# Reading a nanobody interface on a response regulatory domain

The target is a response regulatory domain-containing protein from unclassified Candidatus Omnitrophota, and the sequence used may be a single domain of it. The binder is a nanobody (VHH). All structures and outcomes here are computed predictions, and none is measured.

Target sequence: MSRKSVLVVDDDEGLLKTIKPVLLINGYSVLTATTGEKGIQIAKRQKPDLIVLDVILPGIKGRQVCQKLKEDSTTHTIPVIFLTAKDSPDDVKAELAAGAISHITKPFTNQKLLDEVKKALGS

Starting nanobody: EVQLVESGGGLVQAGDSLRLSCTASGRTSSGGNTAWFRQAPGKEREFVSVIISSISFTDYADSVRGRFSISADSAKNTVYLQMNSLKPEDTAVYYCAVRAPYYNGGGSFEDIFGHWGQGTQVTVSS

Structure prediction before any mutation:
């Protein structure tokens, strides 16, 4: 049985070390990247079922990453959830306009992460 | 295909309230974004309010903030716009809209909405 795959893009390696085991034990396959550019490369090659994407990244920022993914016909259907400390109305609308379907506000619980991942994968 | 039906419009006097409803049929359980827009005669369509039920997010245009409130009843696939303290400037056709199953990015916030209702007229007399 194939697992749903989740790409997590965040330059915070400590956070990735926390998130990856949580998703794995809950039945997901997990890919990680610490830059937006690497995240895009992985998305194009591996075609994950969901991308969880930090807004703040070195180099190209998370909203720009999301916009690039949505502009490319090979990746534009992959749902994107932002990880963000910012939840102002203007920030949320900018995230949606970039093509994301939702966000998770930092800090978050494991259960919040799992709930949002499950919702985004269309269950 | 999603179909949206607005109702609740009408003719009222300044200071009155109205409640608009937007009922969706089809597949709306995917967490689509729902918004209200309005268009007065001879003007461009403008954003009024948005609700994203999955994250409990709402927002409003500055011209209606504090007077209008948006809410959803997921059991009825219905989004409501409660409009209080109506002004002649609120006269417009009001449209509800939902996000299409996917969106290709690169546009304004309005561009994320791919399915639109036919509109309901609200007329506020002085």
């Amino acid at each position: 049985m194939s697992r749903k795959s989740v790409l997590v893009v965040d330059d915070d390696e400590g956070l990735l070390k926390t998130i990856k085991p949580v998703l794995l034990i809950n039945g997901y396959s997990v890919l990680t990247a610490t830059t937006g550019e690497k995240g895009i490369q992985i998305a194009k090659r591996q075609k994950p079922d969901l991308i969880v994407l930090d807004v703040i990244l070195p180099g190209i920022k998370g909203r720009q990453v999301c916009q690039k993914l949505k502009e490319d016909s090979t990746t534009h259907t992959i749902p994107v959830i932002f990880l963000t400390a910012k939840d102002s109305p203007d920030d949320v609308k900018a995230e949606l306009a970039a093509g994301a379907i939702s966000h998770i506000t930092k800090p978050f619980t494991n259960q919040k992460l799992l709930d949002e991942v499950k919702k985004a994968l269309g269950s | 295909e999603v179909q949206l039906v607005e109702s609740g419009g009408g003719l009222v006097q300044a200071g009155d309230s109205l409640r608009l409803s937007c009922t969706a049929s089809g597949r709306t359980s995917s967490g689509g974004n729902t918004a209200w827009f309005r268009q007065a005669p001879g003007k461009e369509r403008e954003f009024v309010s948005v609700i994203i039920s999955s994250i409990s997010f709402t927002d409003y245009a500055d011209s209606v903030r504090g007077r209008f409130s948006i809410s959803a009843d997921s059991a009825k696939n219905t989004v409501y716009l409660q409009m209080n303290s109506l002004k002649p400037e609120d006269t417009a056709v009001y449209y509800c809209a939902v996000r299409a199953p996917y969106y290709n990015g690169g546009g304004s916030f309005e561009d994320i909405f791919g399915h639109w209702g036919q509109g309901t007229q609200v007329t506020v007399s002085s």

Residues are numbered sequentially along each chain, not by an antibody scheme. Changes always refer to the binder.

The starting design sits against the target helix that carries P89, V92, K93, L96 and A97, and against the loop after it. From CDR2, I52 rests on target L96, F57 covers P89, V92 and K93, and D59 touches P89 and forms a salt bridge with K93. From CDR3, F109 lies against target K93 and L96, and I112 against L96 and A97. Binder R99 hydrogen-bonds to the backbone of target G99 and A100, while binder Y103 contacts target A97 and G99 and bonds to the A97 backbone.

Each variant is compared with the parent sequence, meaning the best design so far.

## The target helix and the loop after it

Problem: What happens when I55W/D59N in CDR2 are combined with N104T/G107L in CDR3?

Solution: The modelled interface deteriorates sharply, and the variant cannot be placed reliably. In the parent sequence, I55, N104 and G107 only graze the target, whereas D59 pairs with target K93. Asparagine lacks the charge for that salt bridge, and tryptophan and leucine add bulk, but no single change can be blamed.

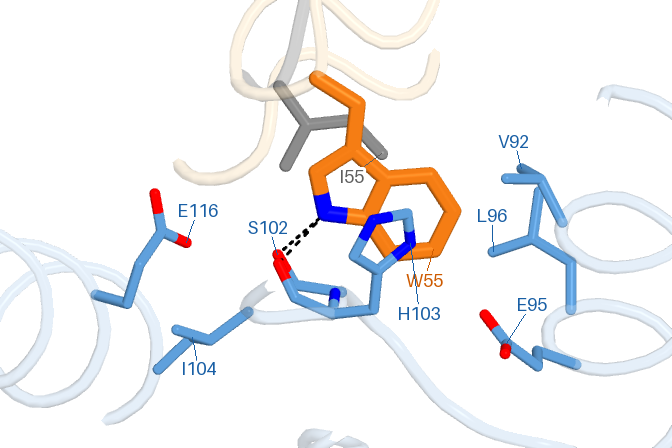
I55W near target V92, L96, S102 and H103, with the old side chain gray, the new one orange and target residues blue. Dashes in these pictures mark polar contacts in a single prediction; only those that persist from model to model count as bonds in the text.

Problem: How does D59F/Y103M/N104Y fare?

Solution: Predicted binding is much weaker, with no trustworthy arrangement of the complex. Phenylalanine cannot reproduce the charge pairing of D59 with target K93, and methionine has no hydroxyl to offer near target A97, where binder Y103 made a hydrogen bond. N104 hardly touched the target, and the part its replacement plays is unresolved.

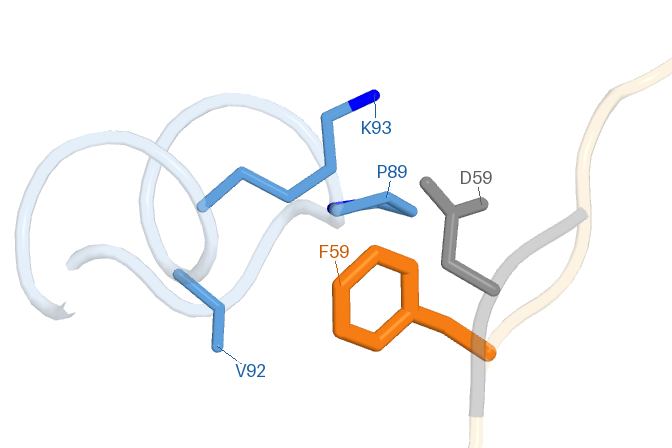
D59F beside target P89, V92 and K93.

Problem: What does R99P do on its own in CDR3?

Solution: It is predicted to be severely damaging, leaving the binder's position uncertain. Arginine donated hydrogen bonds to the backbone of target G99 and A100. Proline has neither the reach nor the donors, and it restricts the binder's backbone, so lost bonds and an altered loop shape are both plausible causes.

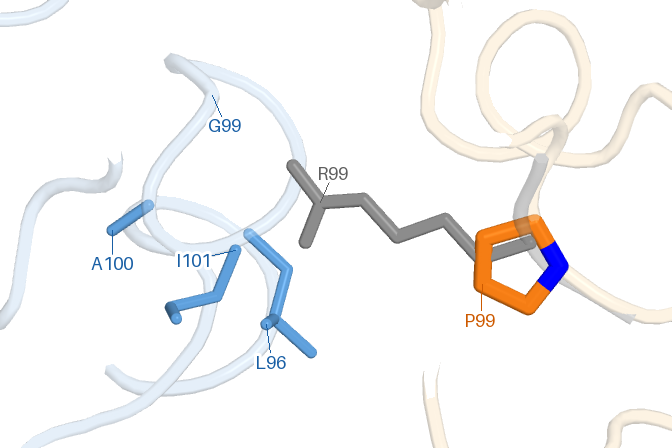
R99P, laid onto the earlier design's pose, with target L96, G99, A100 and I101.

Problem: What follows from F57M/D59I together with G106L/G107P?

Solution: Predicted affinity is far lower, and no dependable pose emerges. CDR2 gives up the ring covering target P89, V92 and K93, along with its salt bridge. In CDR3, two flexible glycines that skimmed target A97 become a bulky residue and a rigid one. Either loop could be responsible.

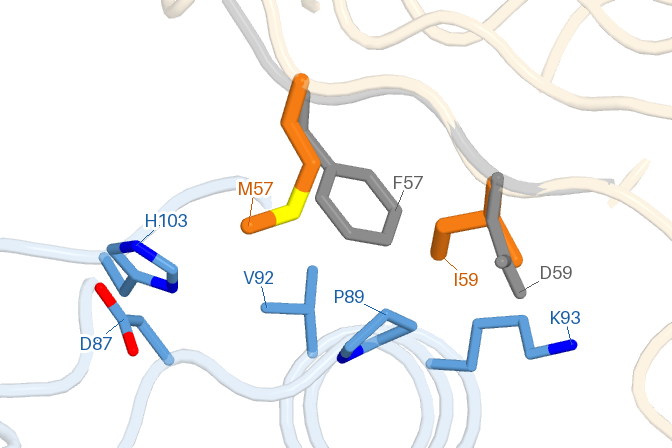
F57M/D59I, laid onto the earlier design's pose, near target P89, V92 and K93.

## CDR2 and the neighbouring CDR3 contacts

Problem: What is the effect of shortening a CDR2 side chain with I55V?

Solution: The change is predicted to be tolerated, with no real gain, and the parent sequence stays. Isoleucine brushed target V92, S102 and H103. Valine settles against H103, and binder N33 gains a hydrogen bond to the target I101 backbone. The two similar branched side chains seem about equally suited here.

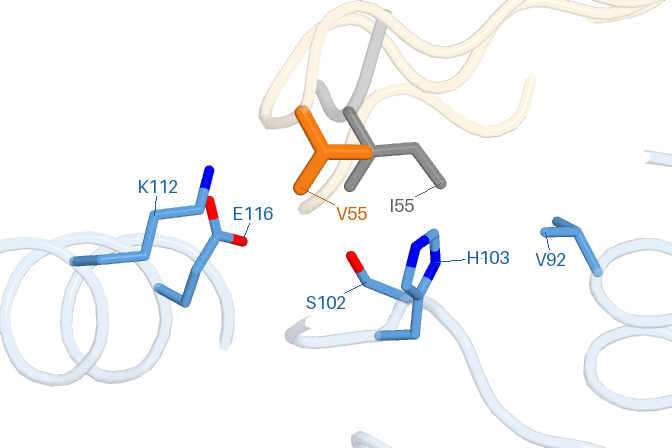
I55V with target V92, S102 and H103.

Problem: And if that change comes as part of S54V/I55V/G105S?

Solution: Predicted binding is weaker, and the pose becomes unreliable. Since I55V alone is neutral, suspicion falls on its companions or the combination. S54 sat lightly against target S102, E116 and K119, polar surroundings that may suit a hydroxyl better than valine. G105, close to target K70 and A97, also gains a polar side chain.

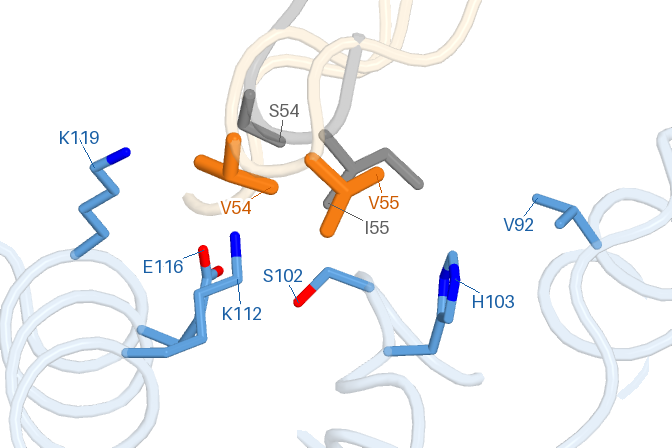
S54V/I55V near target V92, S102, H103, E116 and K119.

Problem: How does the binder respond to S53E/F57L/A100P/G107K?

Solution: The set is predicted to diminish binding greatly, and the complex has no convincing geometry. Binder S53 and A100 had no consistent target contact, and G107 had very little. Only F57 was firmly engaged, on target P89, V92 and K93, but new charges and a proline could also disturb the loops.

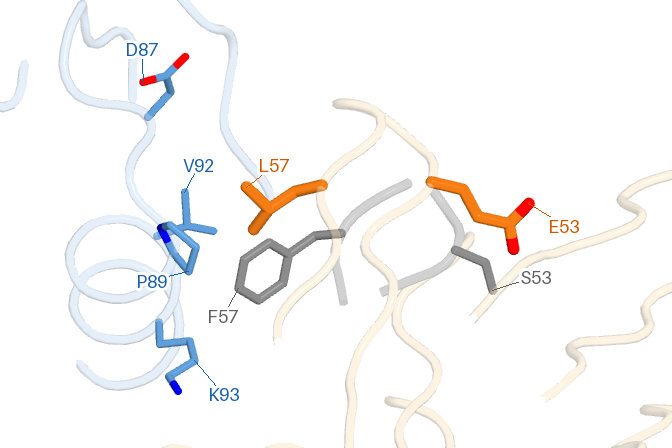
F57L and S53E with target D87, P89, V92 and K93.

Problem: What comes of exchanging one hydrophobic CDR3 residue for another in F109L?

Solution: The modelled interface deteriorates badly, with no credible placement of the nanobody. Phenylalanine lay against target K93 and L96. Leucine is also nonpolar, so hydrophobicity alone appears insufficient, and the size and flat shape of the ring probably matter.

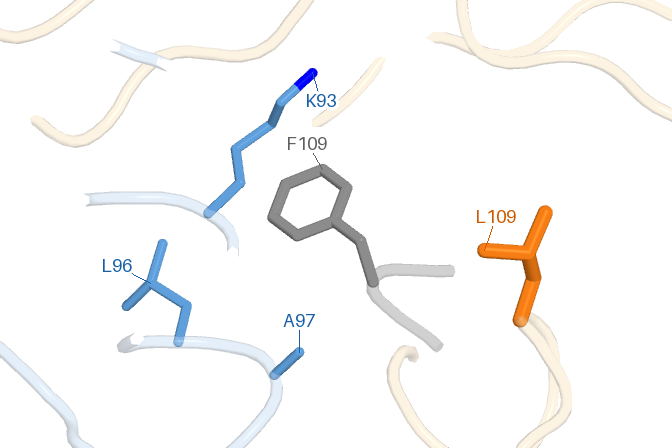
F109L, laid onto the earlier design's pose, beside target K93, L96 and A97.

Problem: What does I55F do in CDR2?

Solution: Predicted binding is stronger, and this variant becomes the parent sequence. Where isoleucine made only glancing contact, phenylalanine nestles among target V92, E95, L96, A100, I101, S102 and H103, and its backbone hydrogen-bonds to H103. Binder S54 and R99 gain bonds to the target I101 backbone, and S54 meets target S102. The ring seems to fill a hollow between helix and strand that isoleucine and valine leave largely empty.

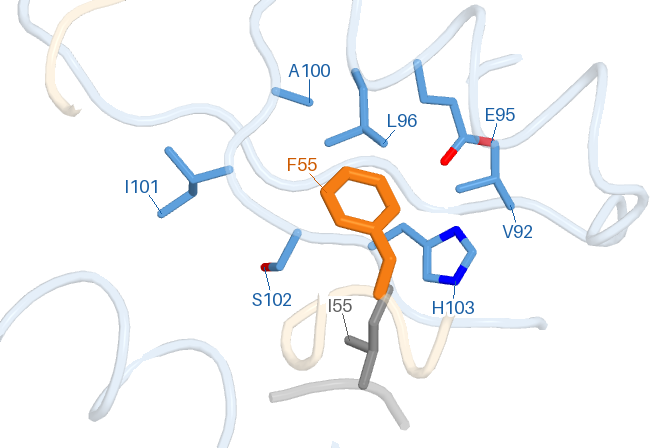
I55F among target V92, E95, L96, A100, I101, S102 and H103.

## The middle of CDR3 and the helix face

Problem: With F55 in place, what is the result of D59E/G105A/G106A?

Solution: The trio is predicted to be advantageous, and all of it carries forward. A105 now rests on target Q67 and A98, and A106 keeps the backbone-to-backbone hydrogen bond that G106 made with target A97. E59 loses the salt bridge and only skims target P89 and K93.

Binder R99 trades its backbone bond from target I101 to L96, binder Y103 moves from target A97 to I101, and the backbone of binder Y102 bonds to target K70. Alanines may steady the loop while adding a little contact, though no change is tested separately.

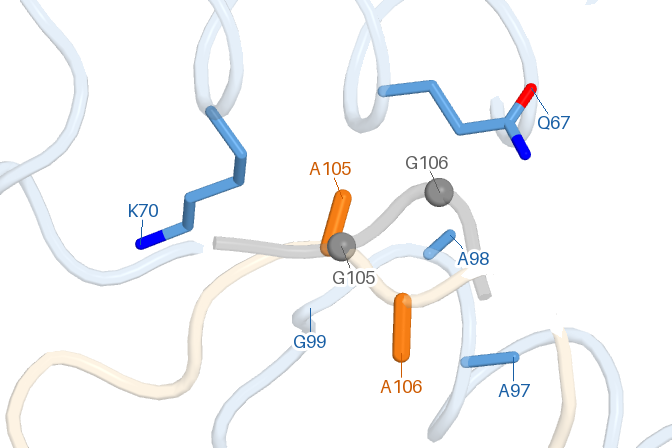
G105A/G106A near target Q67, K70, A97, A98 and G99.

Problem: How does N104Y behave alone?

Solution: Predicted affinity is essentially unchanged, so the parent sequence is kept. Asparagine grazed target H76, A97 and G99, and tyrosine merely grazes K70. Binder Y102 shifts from target T77 to P79 and I101, while binder Y103 gives up I101 and makes a backbone bond to H76. These exchanges appear to cancel.

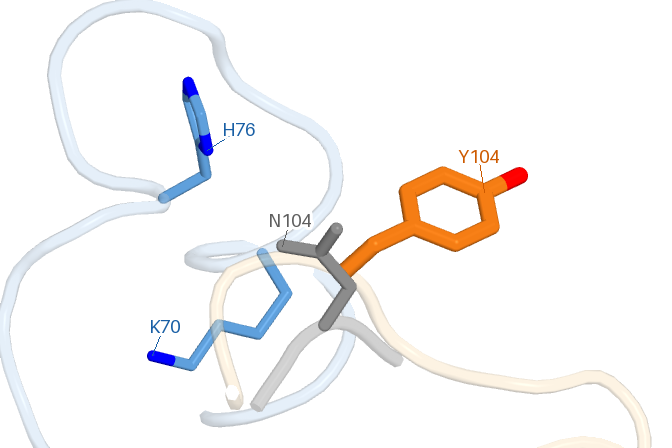
N104Y with target K70 and H76.

Problem: What about enlarging a CDR3 ring with F109W?

Solution: This is predicted to diminish binding drastically, and no reliable complex results. Tryptophan is aromatic too, but it may not fit where phenylalanine meets target K93 and L96. Together with F109L, it suggests a position with narrow shape requirements.

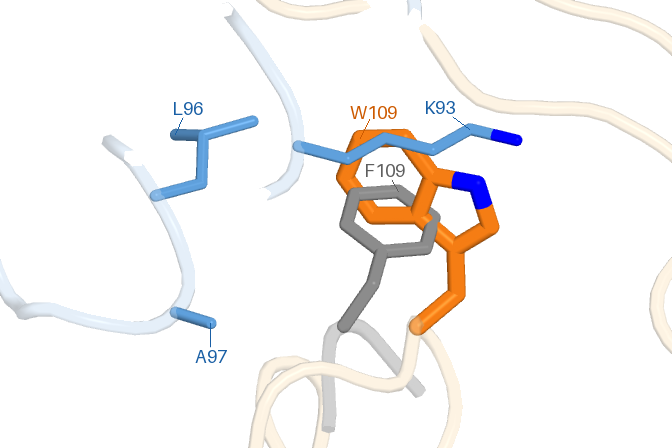
F109W, laid onto the earlier design's pose, beside target K93, L96 and A97.

Problem: Where does F57L/E59D/N104R/A105G lead?

Solution: Predicted affinity is lower. L57 retains target P89 and V92 but loses K93 and L96, G105 loses the firm contact with target Q67 and A98, and R104 hardly engages. The bonds from binder R99 to target L96 and from binder Y102 to K70 disappear. D59 restores the salt bridge to K93 and F55 registers a backbone bond to target H103, but these apparently do not compensate.

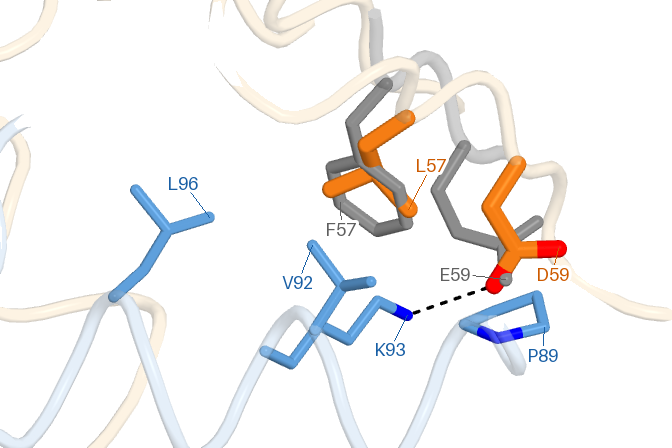
F57L/E59D with target P89, V92, K93 and L96.

Problem: What happens when Y103P puts proline into CDR3?

Solution: It is predicted to be tolerated without benefit, and is not adopted. Proline lies against target G99 and I101 as tyrosine did, so the aromatic ring seems dispensable in this parent sequence. A backbone bond to target K70 passes from binder Y102 to P103, and Y102 loses contact with target T77.

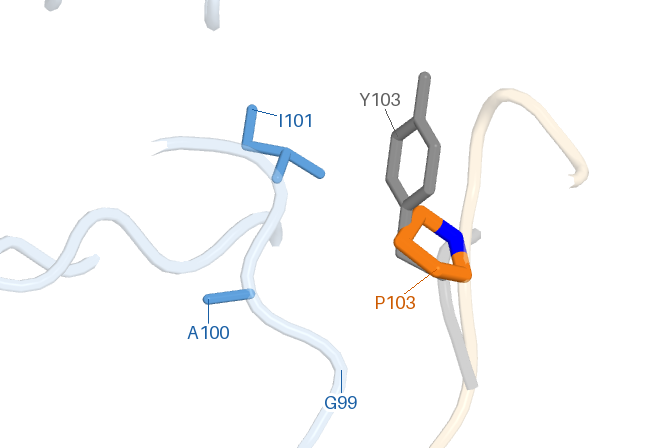
Y103P beside target G99, A100 and I101.

## The CDR loops across the site

Problem: What does G32S in CDR1 produce alongside P101R/Y103P/N104Y in CDR3?

Solution: The modelled interface improves, giving a new parent sequence. Binder positions 32 and 101 have no lasting target contact before or after. P103 holds target G99 and I101, and Y104 lightly skirts K70 and L96 through G99. F55 shows its backbone bond to target H103, while binder Y102 loses K70 and T77.

These contacts do not readily explain the gain. Y103P and N104Y are each neutral alone, so their pairing, or an indirect effect of the other changes on loop shape, may be responsible.

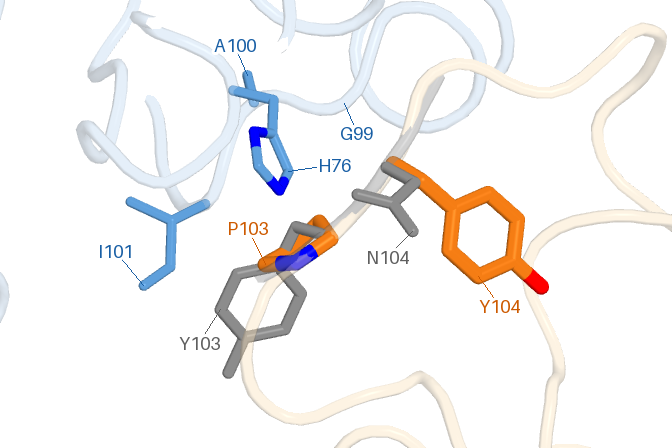
Y103P/N104Y near target H76, G99, A100 and I101.

Problem: How do the polar replacements F57R/P103N/A105Q/F109D fare?

Solution: Predicted binding is far weaker, and the binder has no well-defined position. Both phenylalanines that met target K93 and L96 become charged, which probably suits the nonpolar helix face poorly. Replacing P103, on target G99 and I101, and the lightly engaged A105 may add to the cost.

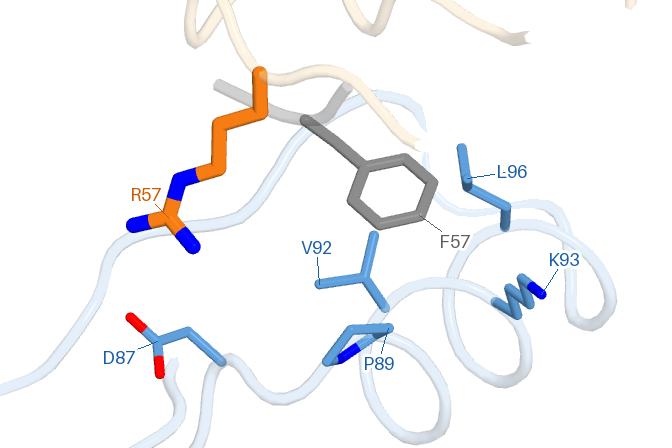
F57R, laid onto the earlier design's pose, with target P89, V92, K93 and L96.

Problem: What does F57L do by itself?

Solution: It is predicted to be highly damaging, and the parent sequence stays. Phenylalanine spanned target P89, V92, K93 and L96, whereas leucine ends up against target H103 in a shifted pose. F55 loses its bond to H103, and binder P103 leaves target I101. New contacts from binder E59, Y102 and Y104 to target P89, T77 and H76, respectively, do not make up for this. The ring probably helps hold the binder in register on the helix.

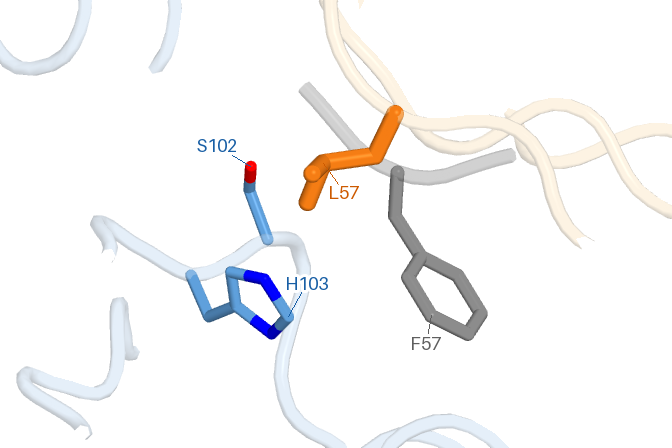
F57L near target S102 and H103, with the old binder laid onto the new pose.

## What the target asks of a binder

The best design carries G32S/I55F/D59E/P101R/Y103P/N104Y/G105A/G106A. Its predicted binding is much stronger than that of the starting design, and its interface is modelled with confidence.

Final nanobody: EVQLVESGGGLVQAGDSLRLSCTASGRTSSGSNTAWFRQAPGKEREFVSVIISSFSFTEYADSVRGRFSISADSAKNTVYLQMNSLKPEDTAVYYCAVRARYPYAAGSFEDIFGHWGQGTQVTVSS

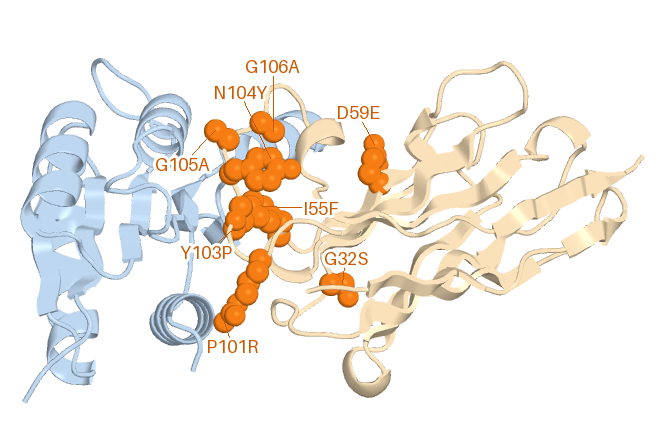
The whole final complex, with the target pale blue, the binder pale orange and side chains that differ from the start as orange spheres.

The predictions favor nonpolar cover around target L96, supplied by binder I52, F55, F57, F109 and I112. Phenylalanine is preferred at binder 55, between the target's helix and strand, at 57, along P89 to L96, and at 109, against K93 and L96.

They also favor hydrogen bonds to the target's exposed backbone, from binder R99 to L96 and A100, from S54 to I101, and from the A106 backbone to A97. Alanines at binder 105 and 106 are favored as part of a combined change, and either proline or tyrosine at 103 can cover target G99 and I101. The salt bridge to target K93 appears dispensable in the later designs.

The changes to avoid, by these predictions, are leucine at binder 57, leucine or tryptophan at 109, and proline at 99. Charged replacements for F57 and F109 also look unfavorable, though they are tested only in combination.